Mutating a minibinder against a PemK/MazF family toxin

The target is a type II toxin-antitoxin system PemK/MazF family toxin from Actinomycetota.

Target sequence: MGRSQPVHGGGRTRCTPSARRRGTISGTRSVVARGEVWWSESPDWGRRPVLILTRDAVADRLSAVMSALITTVHRELPTEVPLDEDDGMPRPCVVNLDNVTSEPRIHLTERITRLGPERMQHVCRALAYATGC

Starting binder sequence: GPGYVSDWPNKNGRPYEPPTAEQRAVLHAAMRITLAIPDPEDREEALRLLRKIIKAFRDHPGDVEADLRVIREFRDFIRSL

Backbone model:
């Protein structure tokens, strides 16, 4: 037992609320954000890229986030958004909005890139098609 | 099927190798432990250490001493809580 709660309460800050002690810069840390593409690695299914869809307001508090799978197979559907190296991907690929999953944050190991606003607008249109909105 | 990731580039062009059954058991246990930590700051540190385990299993397959080193780092942190 014995783990005392070290006074370093390195955890919660010593009572100065704005001095949260996380991340390299106050308030900044390895947190996923909407529009980022991350490697999702699972001991059960290996690794694959996913696009984070969950809004930033809650993404760092949820145990799992809404994500779309990215694949290398292109079917030219209105629910697919093509990406390539100009987007920061290591090869041509597509976001598949017919394949949205709840990704545990603990599986998200390394950020690949962040999509720009034009791509995210396309993602929103593709998601609307996929959901019938 | 699930778990196919060979289409994505690897360092040095080598195929991605999935974790062994032993490595999967370690990862499942470490994930379960991390998720059970109530303090958010401690949970984030455990997550950082768990990511080191994942990367070690991926980047240095078969290097038992490197694997044990990152596993012990995670375990020592958990024990300090």
């Amino acid at each position: 037992m014995g783990r005392s709660q070290p006074v370093h309460g390195g955890g919660r800050t010593r009572c100065t609320p704005s001095a949260r002690r996380r991340g390299t810069i106050s308030g900044t840390r390895s947190v996923v954000a909407r529009g980022e593409v991350w490697w999702s690695e699972s001991p059960d299914w290996g690794r694959r890229p996913v696009l984070i869809l969950t809004r930033d307001a809650v993404a760092d508090r949820l145990s799992a986030v809404m994500s779309a799978l990215i694949t290398t197979v292109h079917r030219e559907l209105p629910t697919e958004v093509p990406l390539d190296e100009d987007d920061g991907m290591p090869r041509p690929c597509v976001v598949n909005l017919d394949n949205v999953t709840s990704e545990p944050r603990i599986h998200l190991t390394e950020r690949i890139t962040r999509l720009g606003p034009e791509r995210m607008q396309h993602v929103c249109r593709a998601l609307a098609y996929a959901t019938g909105c | 099927g699930p778990g196919y990731v060979s289409d994505w580039p690897n360092k040095n062009g080598r195929p991605y190798e999935p974790p062994t059954a032993e490595q999967r058991a370690v990862l499942h246990a470490a994930m379960r432990i991390t998720l059970a930590i109530p303090d958010p700051e401690d949970r984030e540190e455990a997550l950082r250490l768990l990511r080191k385990i994942i990367k070690a299993f991926r980047d240095h397959p078969g290097d038992v001493e490197a694997d044990l080193r990152v596993i012990r780092e995670f375990r020592d942190f958990i024990r300090s809580l």

Every structure and binding outcome here is an in silico prediction, not a measurement.

1. What happens when the binder takes Asn10→Glu and Ser80→Glu together? Asn10, in a loop, hydrogen-bonds to target Arg47, while Ser80 in helix 3 has no lasting contact. The pair is predicted to diminish binding, and the starting design stays. The model cannot place the mutant reliably. Glutamate might seem a natural partner for arginine, but neither mutation can be judged separately.

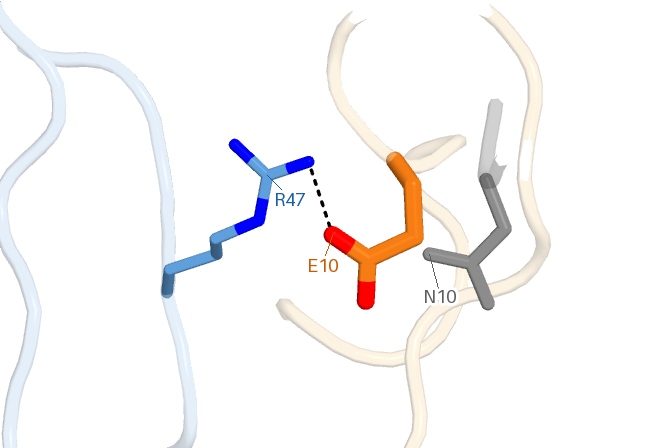
Asn10→Glu is shown with target Arg47, with the old side chain gray, the new one orange and target residues blue. These views use one predicted model apiece and draw its polar contacts as dashes; the text follows the consensus of the predictions, so the two can differ.

2. How does the binder fare with Gly3→Val and Val5→Tyr? In its N-terminal loop, Gly3 has no steady partner and Val5 rests on target Gly46. Predicted affinity is about the same, so neither is kept. The binder shifts, Val3 grazes target Trp45, and Tyr5 lies against Trp45 and Gly46. This extra contact apparently adds little.

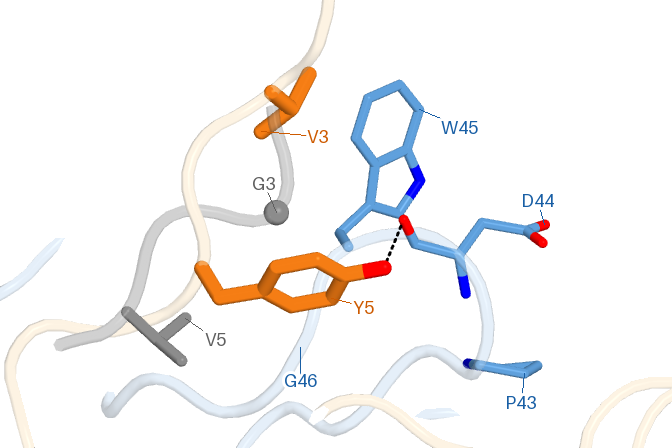
Val5→Tyr and Gly3→Val appear with target Pro43, Asp44, Trp45 and Gly46, the old binder overlaid on the new pose.

3. What does Arg51→Phe do in the binder's helix 2? The arginine hydrogen-bonds to the backbone of target Leu108 and leans on Thr109. The mutation is predicted to be damaging and is dropped. No dependable binding pose emerges. A phenyl ring cannot donate a hydrogen bond, so it probably leaves the target backbone without a needed partner.

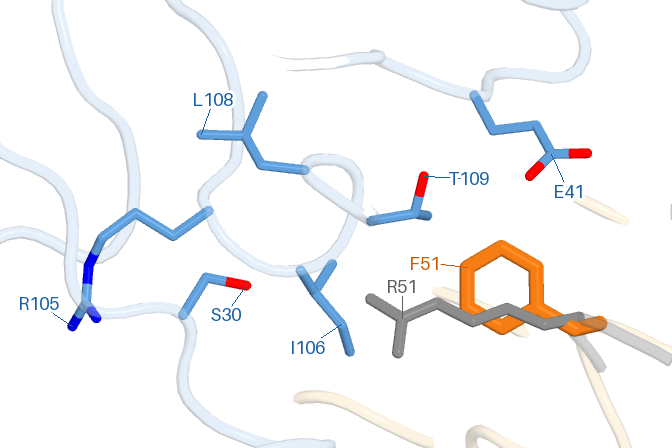
Arg51→Phe is shown with target Ser30, Glu41, Arg105, Ile106, Leu108 and Thr109.

4. Does Pro2→Gln matter? This proline near the binder's N-terminus has no regular contact with the target. The mutation is predicted to be tolerated, with no gain, and is not carried forward. Gln2 only brushes target Trp45, probably too lightly to count.

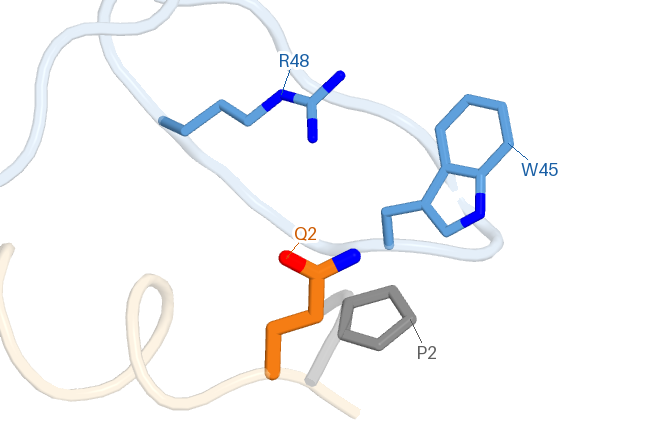
Pro2→Gln is shown with target Trp45 and Arg48.

5. What follows from Leu47→Ser in the binder's helix 2, where leucine packs against target Ile106? It is predicted to boost binding and gives the best design so far. Serine still touches Ile106. Binder Arg51 gains a hydrogen bond to the backbone of target Arg105, and binder Lys55 now rests on target Thr109 and bonds to its backbone. The smaller side chain may let the helix settle where these polar groups can reach.

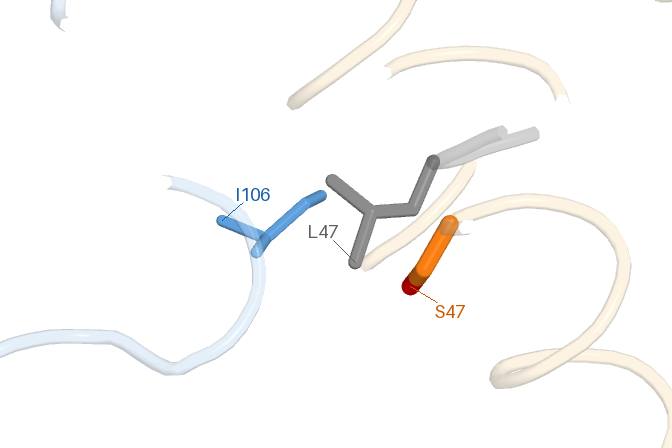
Leu47→Ser is shown with target Ile106.

6. What is the effect of His28→Arg with Arg51→Lys? Binder His28, in helix 1, sits on target Pro43 and hydrogen-bonds to Asp44. Binder Arg51 bonds to the backbone of target Arg105 and Leu108 and touches Ile106 and Thr109, with its charge close to that of Arg105. Predicted affinity is higher, and both mutations are kept. Arg28 stays on Pro43 and forms a salt bridge with Asp44. Lys51 retains both backbone bonds, adds packing on Leu108 and avoids the close approach of like charges. Better charge pairing at either site could be responsible.

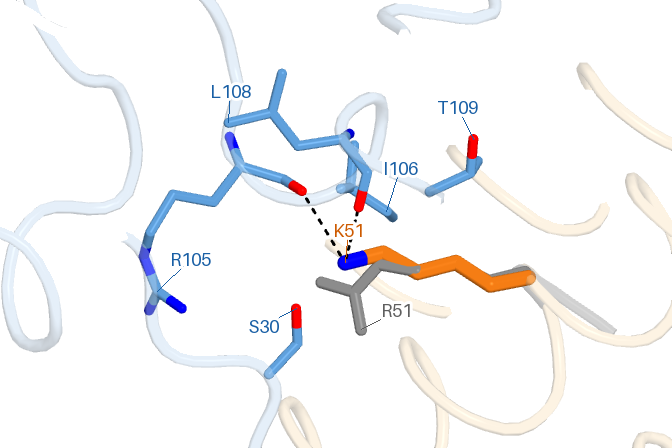
Arg51→Lys is shown with target Ser30, Arg105, Ile106, Leu108 and Thr109.

7. How do Arg28→Tyr and Met31→Ala play out in the binder's helix 1? Arg28 contacts target Pro43 and pairs with Asp44, while Met31 lies against Pro43 and His107. Together they are predicted to diminish binding and are discarded. Tyr28 touches both of arginine's partners and hydrogen-bonds to Asp44, but Ala31 scarcely reaches target Ile106. The binder moves, and its Lys11 and Arg58 lose salt bridges to target Glu110. Lost charge pairing, lost nonpolar bulk or both may outweigh the contacts gained elsewhere.

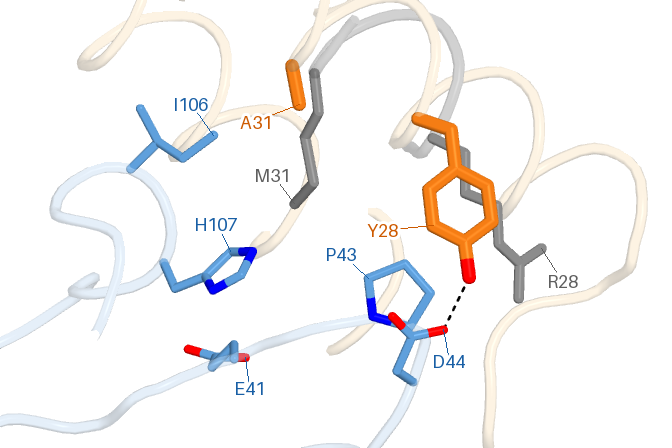
Arg28→Tyr and Met31→Ala are shown with target Glu41, Pro43, Asp44, Ile106 and His107.

8. What about Arg28→Met alone, replacing the binder side chain that rests on target Pro43 and bridges to Asp44? Predicted affinity is lower, so arginine stays. Methionine preserves the Pro43 contact but offers Asp44 nothing, and binder Tyr16 returning to target Gly46 does not compensate. This suggests that the charged tip matters as well as the long stem.

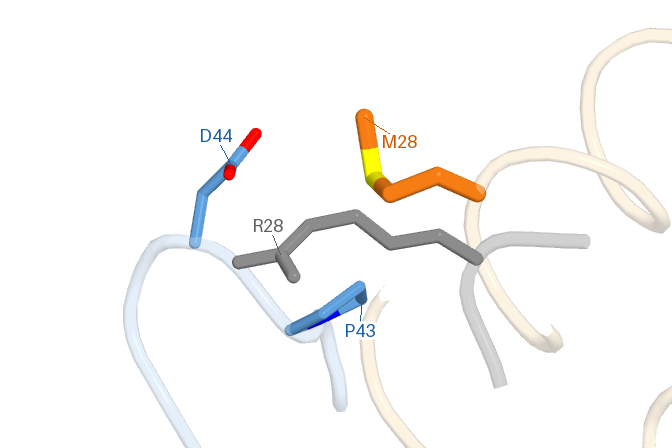
Arg28→Met is shown with target Pro43 and Asp44.

9. What does the model make of Arg24→Tyr? This arginine in the binder's helix 1 also packs against target Pro43. The mutation is predicted to be severely damaging and is not kept. The complex has no trustworthy pose. A rigid ring may fit poorly where a flexible chain lay, though the one known contact does not explain so large a loss.

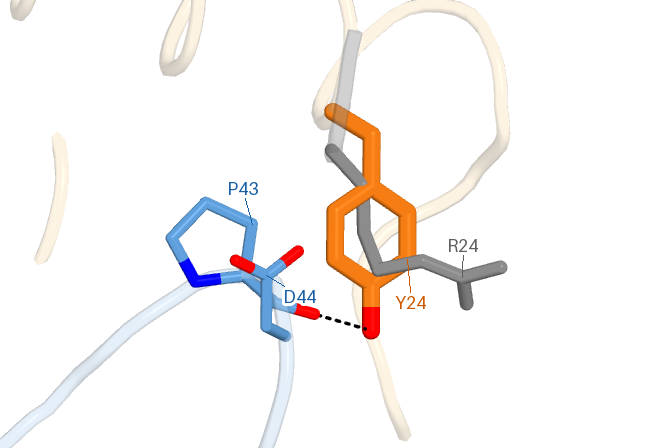
Arg24→Tyr is shown with target Pro43 and Asp44.

10. Does shortening an acid, Glu41→Asp, change anything? Binder Glu41, in helix 2, only skims target Arg22. Predicted affinity is essentially unchanged, and glutamate stays. Aspartate has no consistent target contact, suggesting that the original touch contributes little.

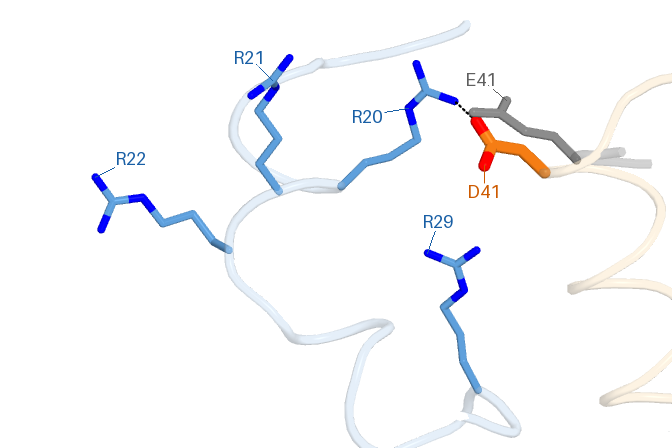
Binder Glu41→Asp is shown with target Arg20, Arg21, Arg22 and Arg29.

11. How does Ile54→Phe fare in the binder's helix 2, where isoleucine sits against target Glu41 and Thr109? It is predicted to be advantageous and joins the best design so far. Phenylalanine keeps both contacts and extends to target Ser42 and Pro43. Binder Met31 comes off Pro43 and binder Lys55 leaves target Thr109, but the broad ring probably covers this surface well enough to repay those losses.

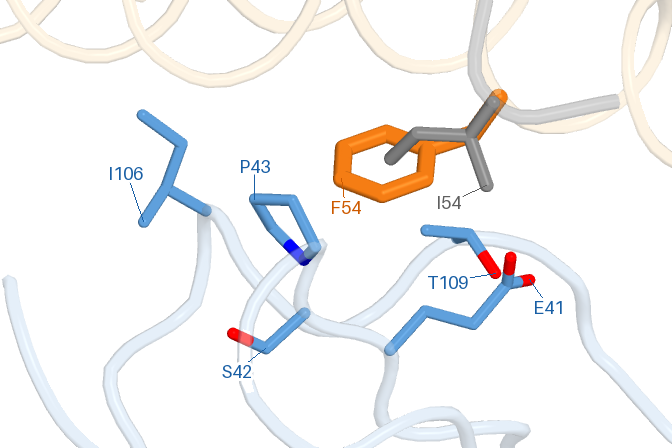
Ile54→Phe is shown with target Glu41, Ser42, Pro43, Ile106 and Thr109.

12. What comes of Lys55→Leu? This lysine in the binder's helix 2 now lies against target Glu110. The mutation is predicted to diminish binding sharply, so lysine remains. Leucine still touches Glu110, but the pose changes, and binder Arg48 meets target Thr28. A bulky, branched nonpolar group may be a poor neighbor for the acid, though the contacts leave the size of the drop unexplained.

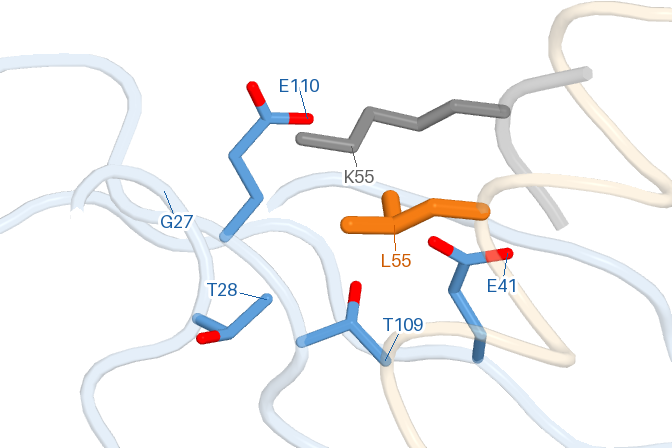
Lys55→Leu is shown with target Gly27, Thr28, Glu41, Thr109 and Glu110.

13. What if the binder takes Glu41→Pro and Lys55→Ala? Its Glu41 grazes target Arg22, and its Lys55 rests on target Glu110. The pair is predicted to be tolerated, without improvement, and is set aside. The binder repositions, with Pro41 just reaching target Thr13 and Ala55 making no steady contact. Unless the two mutations offset each other, the lysine's charge seems dispensable, and the trouble with leucine more likely comes from what it adds.

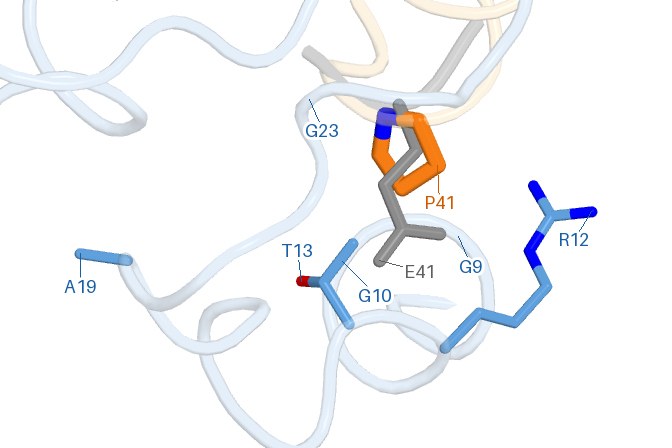
Binder Glu41→Pro is shown with target Gly9, Gly10, Arg12, Thr13, Ala19 and Gly23.

14. What results from Leu27→Phe with Arg58→Met? Binder Leu27, in helix 1, contacts target Pro43. Binder Arg58, in helix 2, forms salt bridges with target Glu41 and Glu110, while also touching the like-charged Arg47. Predicted affinity is far lower, and both are dropped. Phe27 stays on Pro43, but Met58 merely brushes target Gly46. In the shifted pose, binder Tyr16 gains contacts, while binder Trp8 loses target Ile70, Thr71 and a backbone bond to Arg47. The missing salt bridges are a plausible cause, although the larger ring at 27 may share the blame.

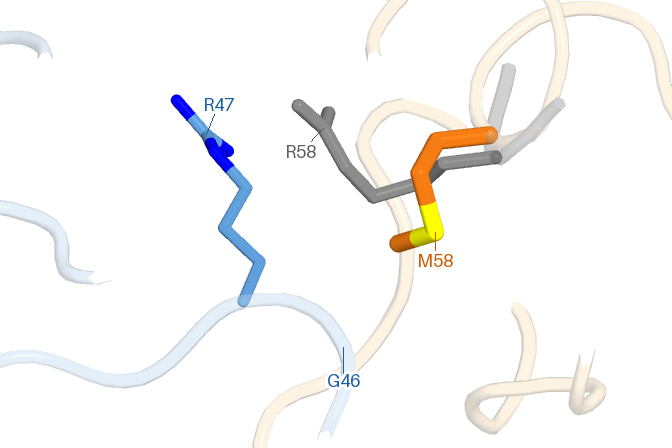
Arg58→Met appears with target Gly46 and Arg47, the old binder overlaid on the new pose.

15. Do Asp7→Gln and Phe77→Ile make a difference? Binder Asp7, in the N-terminal loop, now only lightly touches target Thr72 and Arg91, and Phe77 in helix 3 has no stable target contact. Predicted affinity holds about level, so neither is adopted. Gln7 hydrogen-bonds to Thr72 and makes a backbone bond with Arg91, while Ile77 stays clear. Such bonds may gain little over bonds to water.

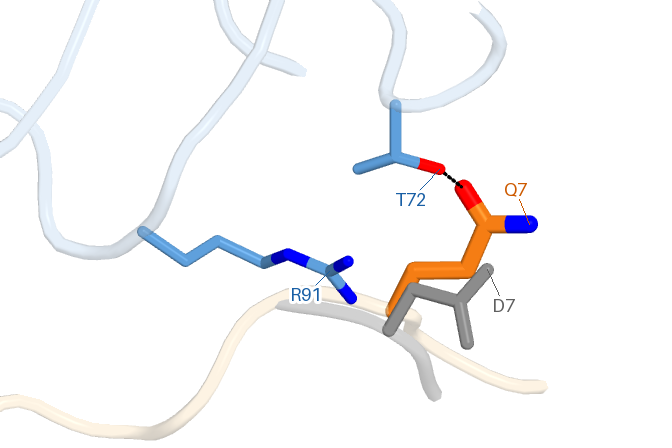
Asp7→Gln is shown with target Thr72 and Arg91.

16. How does the binder respond to Met31→Ile and Leu50→Val? Its Met31, in helix 1, touches target Ile106 and His107, and its Leu50, in helix 2, also meets Ile106. The pair is predicted to boost binding and is carried forward. Ile31 spans target Pro43 and Ile106, and Val50 stays on Ile106. Binder Ser47 regains contact with Ile106 as binder Leu35 loses it, and binder Asp59 no longer sits close to the like-charged target Glu110. Compact branched side chains may fit this patch more snugly, but the credit cannot be divided.

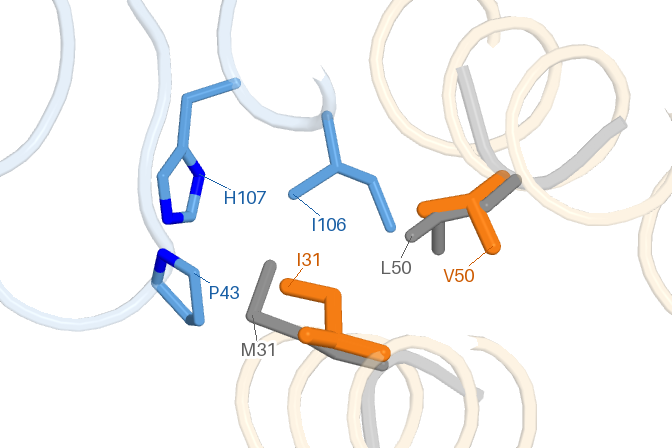
Met31→Ile and Leu50→Val are shown with target Pro43, Ile106 and His107.

17. What does Arg48→Lys do in the binder's helix 2, where arginine leans on target Thr28? The swap is predicted to be tolerated but brings no benefit, and arginine stays. Lysine touches target Ser26 instead, binder Glu45 reaches target Ile25, and binder Asp59 again nears target Glu110. Either long, positive side chain seems to serve here.

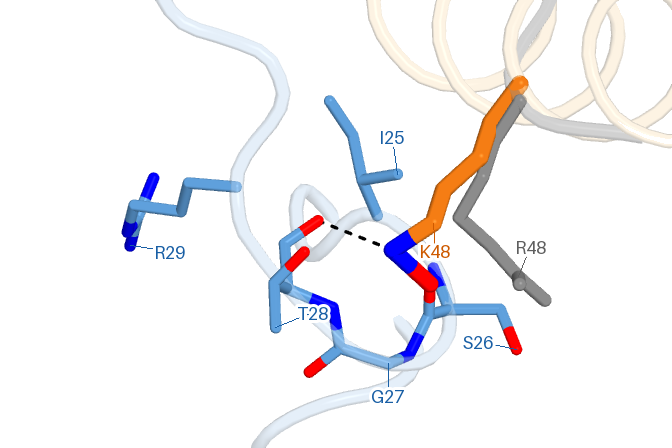
Arg48→Lys is shown with target Ile25, Ser26, Gly27, Thr28 and Arg29.

18. What happens with Thr20→Ser and Glu41→Asp? Binder Thr20, in the loop before helix 1, has no lasting partner, and binder Glu41 now skims target Gly23. Predicted affinity is much the same, and neither is retained. Ser20 makes no steady contact and Asp41 only grazes target Arg21, so both positions appear peripheral.

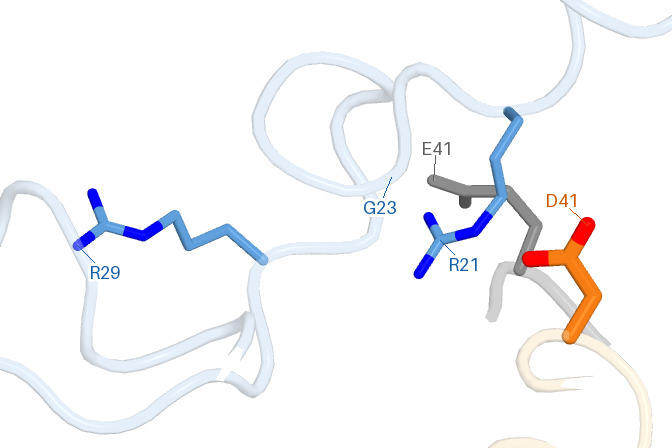
Binder Glu41→Asp is shown with target Arg21, Gly23 and Arg29.

The best design overall comes from trial 16 and carries His28→Arg, Met31→Ile, Leu47→Ser, Leu50→Val, Arg51→Lys and Ile54→Phe. Its predicted affinity is far higher than that of the starting design, and its interface is modelled with confidence.

Final binder sequence: GPGYVSDWPNKNGRPYEPPTAEQRAVLRAAIRITLAIPDPEDREEASRLVKKIFKAFRDHPGDVEADLRVIREFRDFIRSL

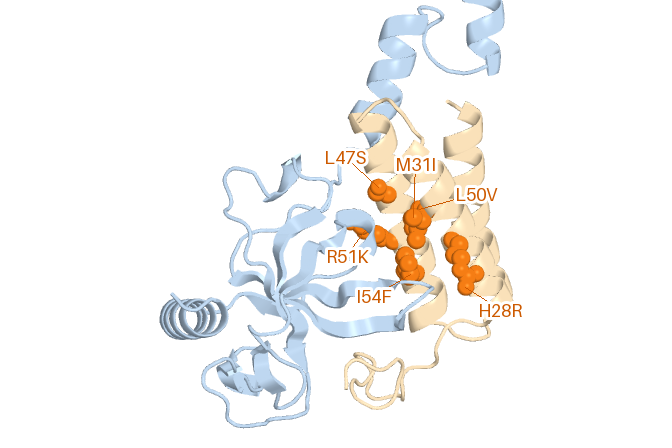
The whole final complex shows the target in pale blue, the binder in pale orange and the side chains that differ from the start as orange spheres.

The predictions favor a binder that covers target Pro43 and Ile106 with well-fitted nonpolar groups. On the binder, that means Leu27, Ile31 and Val50, an aromatic ring at 54, and a small residue such as serine at 47. Binder Trp8 nestles among target Trp39, Pro49, Ile70, Met89, Pro90 and their neighbors. It is never mutated, so its importance is inferred from contacts alone.

Around this patch, the predictions favor long, positive side chains on the binder: Arg28 for target Asp44, Arg58 for target Glu41 and Glu110, and Lys51 to donate hydrogen bonds to the backbone of target Arg105 and Leu108. Binder Lys11 and Glu44, also never mutated, add salt bridges to target Glu110 and Arg105, respectively.

The mutations tried at binder positions 2, 3, 5, 7, 20, 41, 48 and 77 make little predicted difference. The predictions argue against tyrosine at 24, methionine at 28, phenylalanine at 51 and leucine at 55, and against the pairs Glu10 with Glu80, Tyr28 with Ala31, and Phe27 with Met58. Above all, they discourage trading the positive residues around the nonpolar patch for bulky uncharged ones.